Q: How does this 64-residue minibinder sit on its target, a B box-type domain-containing protein from Mesangiospermae?

Target: MGTMAVPPWLESLLSTAFFTVCTTHGDAARGECNMYCLDCKGDAFCFYCRSSKHKDHQVIQIRRSSYHDVVRVTEIQKVLDISGVQTYVINSARVLFLNERPQPKSGKGVAHICEICGRSLLDPFRFCSLGCKEQREMGMQVLA

Starting design: NDEEAERRFIANLREQLSMDGRGMSSSSIERYFENELAEFRAYRRERAAEGRANDADFDLDDDQ

Folding the sequences together gives this model.
Amino acid sequence: MGTMAVPPWLESLLSTAFFTVCTTHGDAARGECNMYCLDCKGDAFCFYCRSSKHKDHQVIQIRRSSYHDVVRVTEIQKVLDISGVQTYVINSARVLFLNERPQPKSGKGVAHICEICGRSLLDPFRFCSLGCKEQREMGMQVLA
Amino acid sequence: NDEEAERRFIANLREQLSMDGRGMSSSSIERYFENELAEFRAYRRERAAEGRANDADFDLDDDQ
């Protein structure tokens, strides 16, 4: 009964460091830890570790844009409700950010902003990232 | 290659707005575009001042 709409792996995903060097495969071409297992909810791992340690598990790949972690919408929407989160188009792929980015300098009277961090958004989005949406949902479920 | 990075950024932003800007007025779209471009340019200047010019990771690690 206490199961919320927020999956149990989400908080772990959002606090995970990605693109560290894999301790086993660090010399390999794909030796950066850019993968996350939804079943295990552990640390990030590289492409090669996926086959040996997470065969047949639900794994997603994290990508980087300007030093910020993103995920393709087509991958994450299968396992998470992303309604209200602004998506972005980068190299013809639709992505969203895992966490908020440092706020830009205040511009002119921007009509729409992220409900949590204040970043400028397109209408009708409410959150700039999964992290901001999660904060809103956890805040609504947790009384002071 | 600041010029190439900016052209790619603008192309991505225009593609996004062509799809996601439909419910917005022309002035709101223009304001959003100018704010995003100004932030991008300021970000690039900060990276250059830190001695990290041309150390941009604007590419997605796309498996295409």

A: The structures and outcomes here all come from computed models of the interface, not from measurements. Binder helix 1 lies against target Thr87 to Asn91, with Gln16 at the middle of the patch. From helix 2, Tyr32 meets target Gln86 and Ser120 to Leu122. The binder's acidic tail passes target Ser65 and Tyr67 and reaches target Arg30.

Q: Q16I+Y32Q: good idea or bad idea for binding?

A: Bad idea; predicted binding drops sharply. Binder Gln16 hydrogen-bonds to the target's Thr87 backbone, binder Tyr32 to target Gln86, and both rest against target Leu122. With both replaced, the binder cannot be placed reliably, and neither swap can be blamed alone. The starting design remains the template, the best design so far.

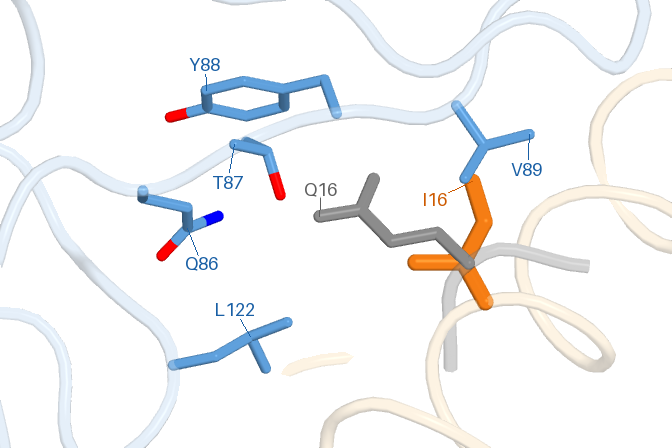
Q16I laid onto the starting pose near target Thr87, Tyr88 and Leu122, with the old side chain gray, the new one orange and target residues blue. In every panel, a dashed line is a polar contact in that particular model; the description keeps to bonds found in a majority of the models.

Q: Would R31Y make the binder better?

A: Probably not; predicted binding looks unchanged. In helix 2, Arg31 hydrogen-bonds to the backbone of target Gly109. Tyrosine bonds to the target's Lys108 backbone instead and leans on Gly109 and Ala111, apparently an even trade. The template keeps Arg31.

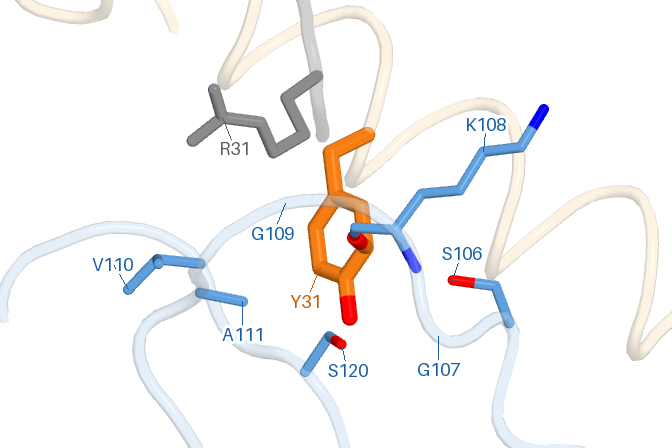
R31Y beside target Lys108, Gly109 and Ala111.

Q: With Y32F, would the binder hold the target more firmly?

A: No, less firmly, by prediction. The ring still touches target Leu121 and Leu122, but without the hydroxyl it cannot hydrogen-bond to target Gln86. Contact with target Ser120 goes too, and binder Leu17 leaves target Leu122. Polar contacts gained elsewhere do not compensate, suggesting that the hydroxyl matters. Tyr32 stays.

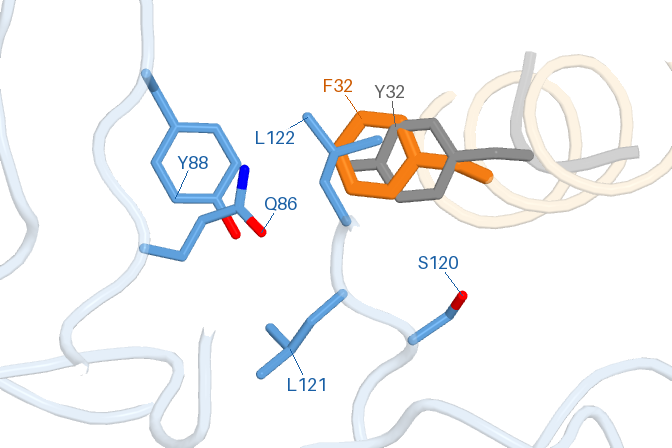
Y32F beside target Gln86, Leu121 and Leu122.

Q: Explain how N35R changes binding.

A: It boosts predicted binding. Asn35 in helix 2 only grazes the target loop around Lys108, whereas arginine lies against target Val110 and Ser120, probably thanks to its longer reach. Binder Glu15 also gains a hydrogen bond to target Ser92, though binder Arg31 and Tyr32 give up some contact. This variant becomes the template.

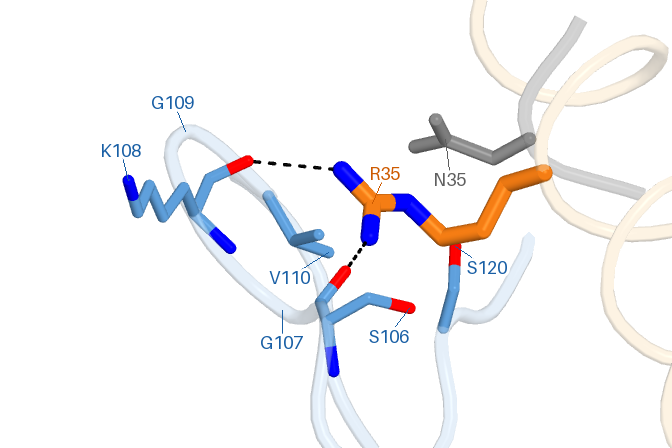
N35R beside target Val110 and Ser120.

Q: Can you tell me whether F58D damages the interface?

A: No, binding is predicted to hold. Phe58 in the binder's tail touches target Ile90, and so does aspartate, so the ring seems dispensable in this pose. The swap is not kept.

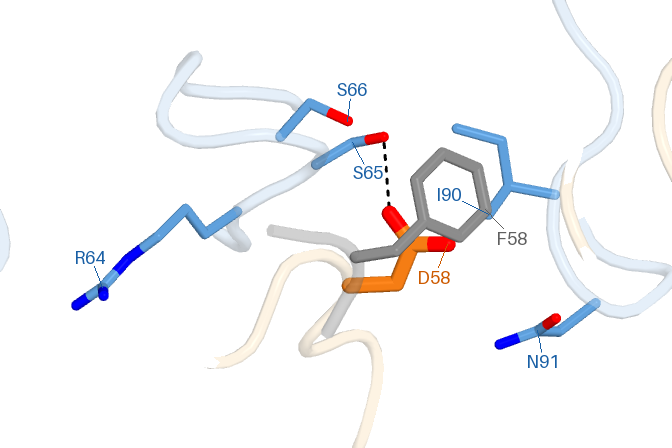
F58D near target Arg64, Ser65 and Ile90.

Q: Would R8K+Y43A be a step backward?

A: No, the prediction is more like standing still. Arg8 in helix 1 only brushes target Asn91, and lysine makes no lasting contact. Alanine removes the helix 2 ring that rests on target Tyr67 and His68, and binder Glu15 loses target Ser92. The contacts do not explain why these losses are tolerated. The template is unchanged.

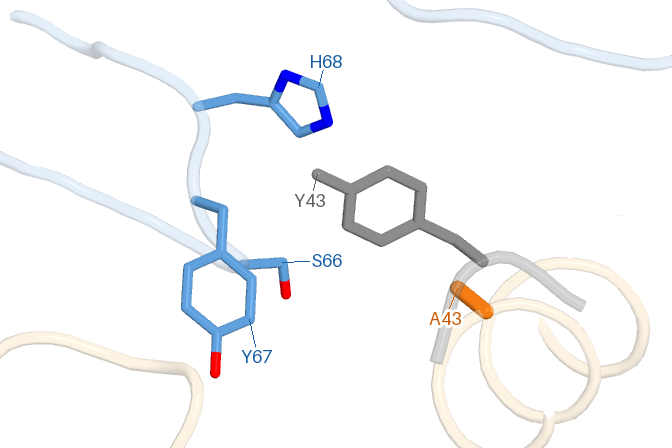
Y43A opposite target Tyr67 and His68.

Q: And R8K+Y43M: good idea or bad?

A: Neither, really; modelled binding holds steady. Binder Lys8 again finds no partner, while Met43 keeps target Tyr67 but loses His68. Together with the alanine result, this suggests that position 43 contributes little here. Neither swap is carried forward.

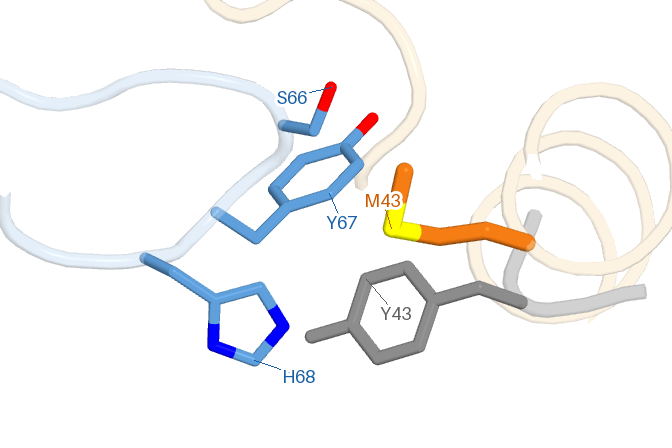
Y43M opposite target Tyr67 and His68.

Q: Would M19D improve the binder?

A: Probably not; the prediction is about the same. Met19 in helix 1 skims target Val89 and Arg94. Aspartate has a charge that suits that arginine but forms no salt bridge, perhaps because it is too short. The template keeps Met19.

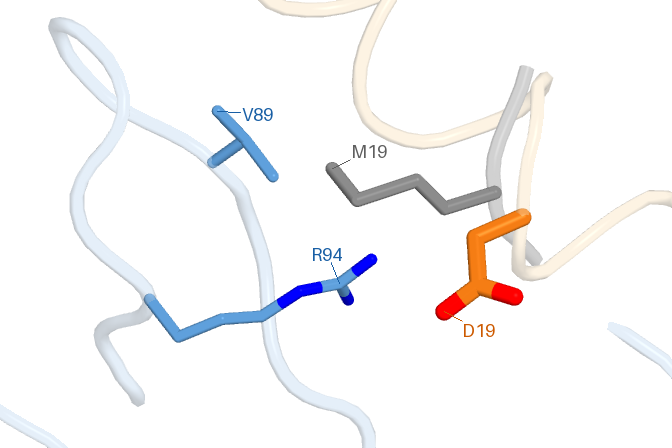
M19D near target Val89 and Arg94.

Q: Would E15A give a firmer hold?

A: No, a weaker one is expected. Glu15 in helix 1 lies against target Val89 and Ser92 and hydrogen-bonds to the serine. Alanine cannot make that bond and scarcely reaches the valine, which probably accounts for the loss. Glu15 stays.

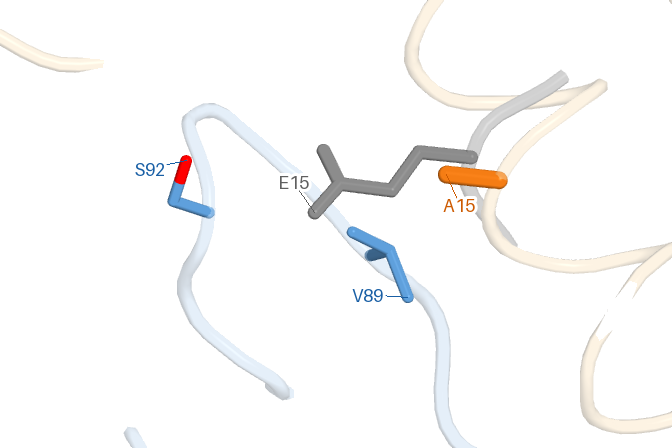
E15A beside target Val89 and Ser92.

Q: Briefly, how does D20Y+R47V change binding?

A: It strengthens computed binding. In helix 1, Asp20 gives up a salt bridge with target Arg94, and the new ring settles against target Thr87 and Phe125. In helix 2, valine loses the contact Arg47 makes with target Tyr67. Binder Gln16, Met24 and Tyr32 also gain contact along target Ser120 to Asp123. Aromatic packing is a plausible cause, but neither swap is isolated. Both enter the template.

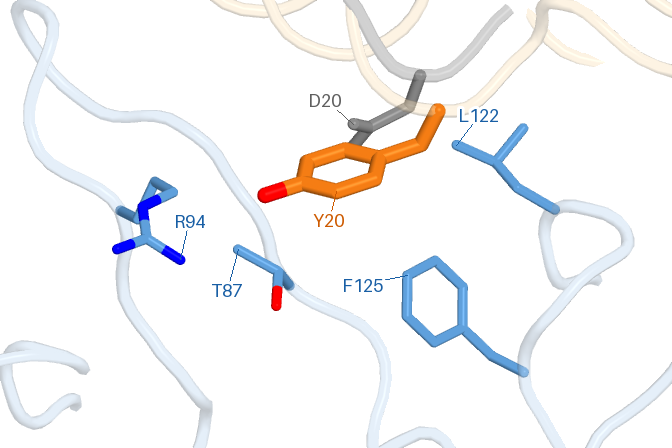
D20Y among target Thr87, Arg94 and Phe125.

Q: Does Q16N+D57P damage the interface?

A: Yes, predicted binding suffers. Binder Asn16 hydrogen-bonds to the backbone of target Val89 instead of Thr87 and loses target Leu122, while binder Asn12 and Glu15 lose hydrogen bonds. In the tail, Pro57 trades aspartate's bond to target Ser65 for backbone contacts with Ser66 and Tyr67. The disturbance of helix 1 may be responsible, though this pair cannot show that. Both swaps are dropped.

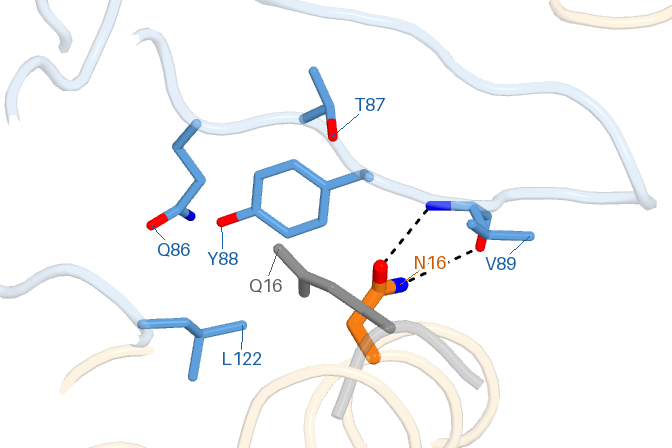
Q16N beside target Thr87, Val89 and Leu122.

Q: Would D57A set the binder back?

A: No, it stays level in the models. Binder Asp57 loses its hydrogen bond to target Ser65, but alanine pairs backbone to backbone with target Ser66, which needs no polar side chain. The template retains Asp57.

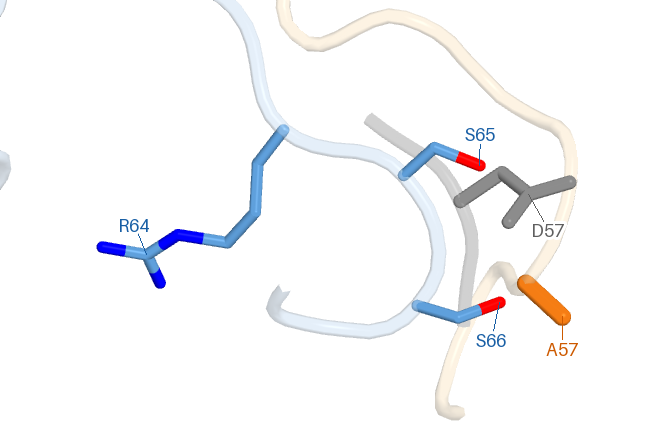
D57A beside target Ser65 and Ser66.

Q: Is D62N a good or a bad idea?

A: Neither; predicted affinity holds steady. This tail residue hydrogen-bonds to target Arg30 through its own backbone either way, which may be why removing the charge matters little. Asp62 stays.

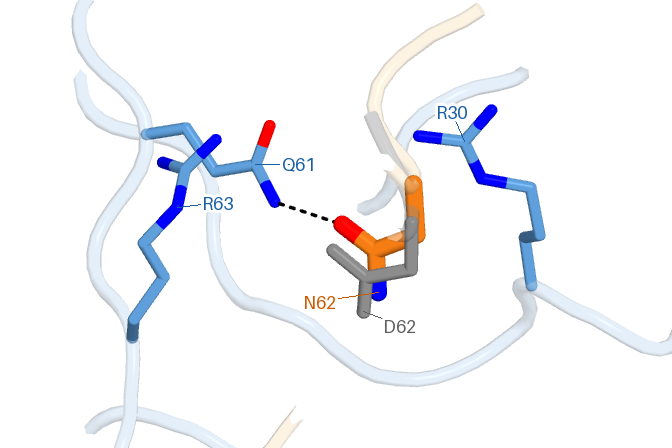
D62N near target Arg30, Gln61 and Arg63.

Q: Would F58Y make the binder better?

A: Probably not; computed binding looks unchanged. In this template, binder Phe58 rests on target Arg63 and pairs with the Arg64 backbone. Tyrosine makes no persistent contact, while binder Met19 picks up target Arg94. The contacts leave the even result largely unexplained, and Phe58 stays.

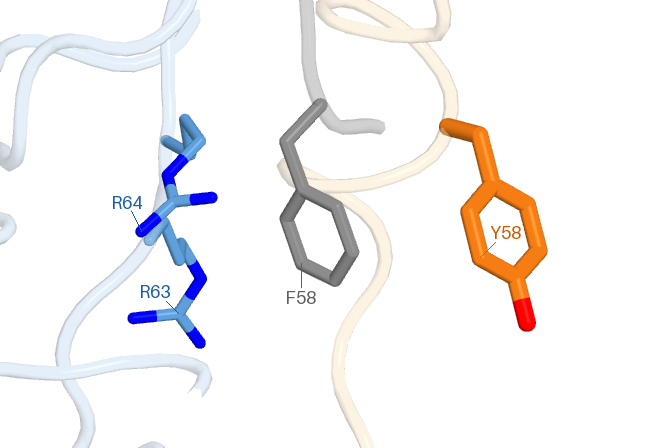
F58Y near target Arg63 and Arg64.

Q: With M19E, would the binder hold on more firmly?

A: Yes, more firmly, according to the prediction. Where binder Met19 only grazes target Val89, glutamate forms a salt bridge with target Arg94. In the tail, Asp57 gains target Ile90 and Asp63 pairs with target Arg72. Glutamate's extra carbon may supply the reach that aspartate lacks, but the template differs too: binder Asp20 no longer occupies Arg94. M19E joins the template.

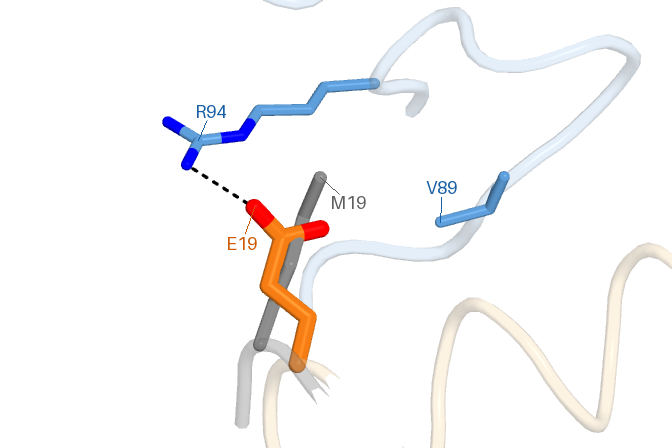
M19E beside target Val89 and Arg94.

Q: What does D55E do to binding?

A: It erodes predicted binding. Binder Asp55 hardly touches target Ser66, and glutamate finds no steady partner. Nearby, binder Asp57 loses packing against target Ser65 and Ile90, and binder Phe58 loses its backbone bond to target Arg64. The shorter side chain may help shape the tail, and the template keeps it.

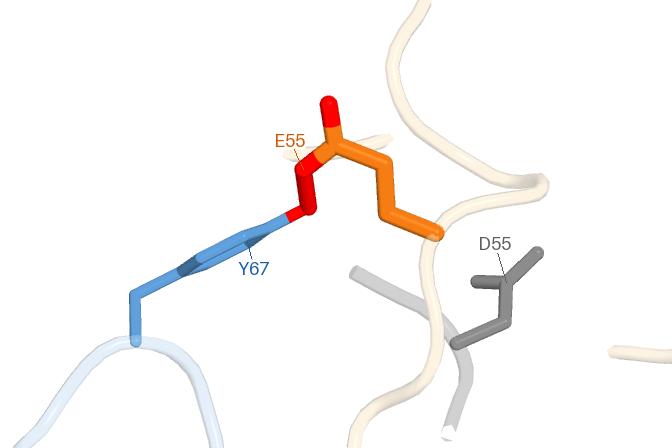
D55E near target Tyr67.

Q: Can you tell me whether Q16N alone harms the interface?

A: Yes, binding is predicted to suffer badly. Binder Asn16 again bonds to the backbone of target Val89 instead of Thr87 and loses target Leu122. New hydrogen bonds from binder Tyr20 and Arg35 do not make up for it. Both side chains end in an amide, so glutamine's length seems to be what counts. Gln16 stays.

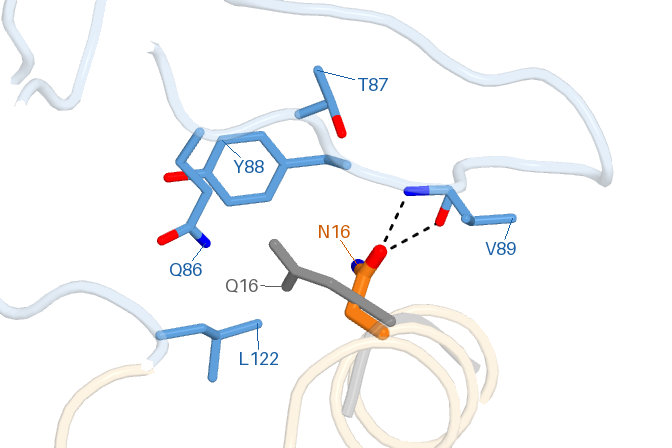
Q16N among target Thr87, Tyr88, Val89 and Leu122.

Q: Which design comes out best overall?

A: The one carrying M19E+D20Y+N35R+R47V. Its interface is modelled with confidence, and its predicted binding is far better than the starting design's.

Final design: NDEEAERRFIANLREQLSEYGRGMSSSSIERYFERELAEFRAYRREVAAEGRANDADFDLDDDQ

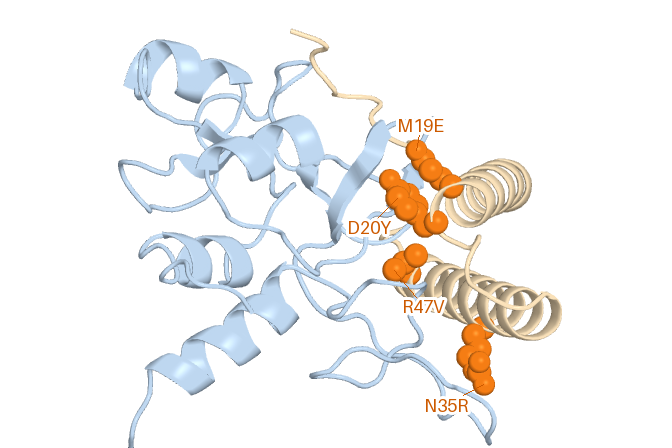
The whole final complex, with the target pale blue, the binder pale orange and the side chains that differ from the start as orange spheres.

Q: What does this target want from a binder?

A: The predictions favor glutamine at binder position 16, reaching the target's Thr87 backbone, and tyrosine at 32, with its hydroxyl on target Gln86 and its ring on Leu121 and Leu122. Around these they favor glutamate at 15 for target Ser92, glutamate at 19 for target Arg94, and a long arginine at 35 against target Val110 and Ser120. Tyrosine at 20 suits target Thr87 and Phe125, though its benefit is seen only alongside binder Val47.

They disfavor shortening binder Gln16, trimming Glu15 to alanine, removing the Tyr32 hydroxyl and lengthening Asp55. Binder positions 8, 31, 43, 57, 58 and 62 tolerate some swaps on earlier templates. Phe58 deserves care, however, because in the final model it nestles among target Val70, Ile90, Ala93 and Val95.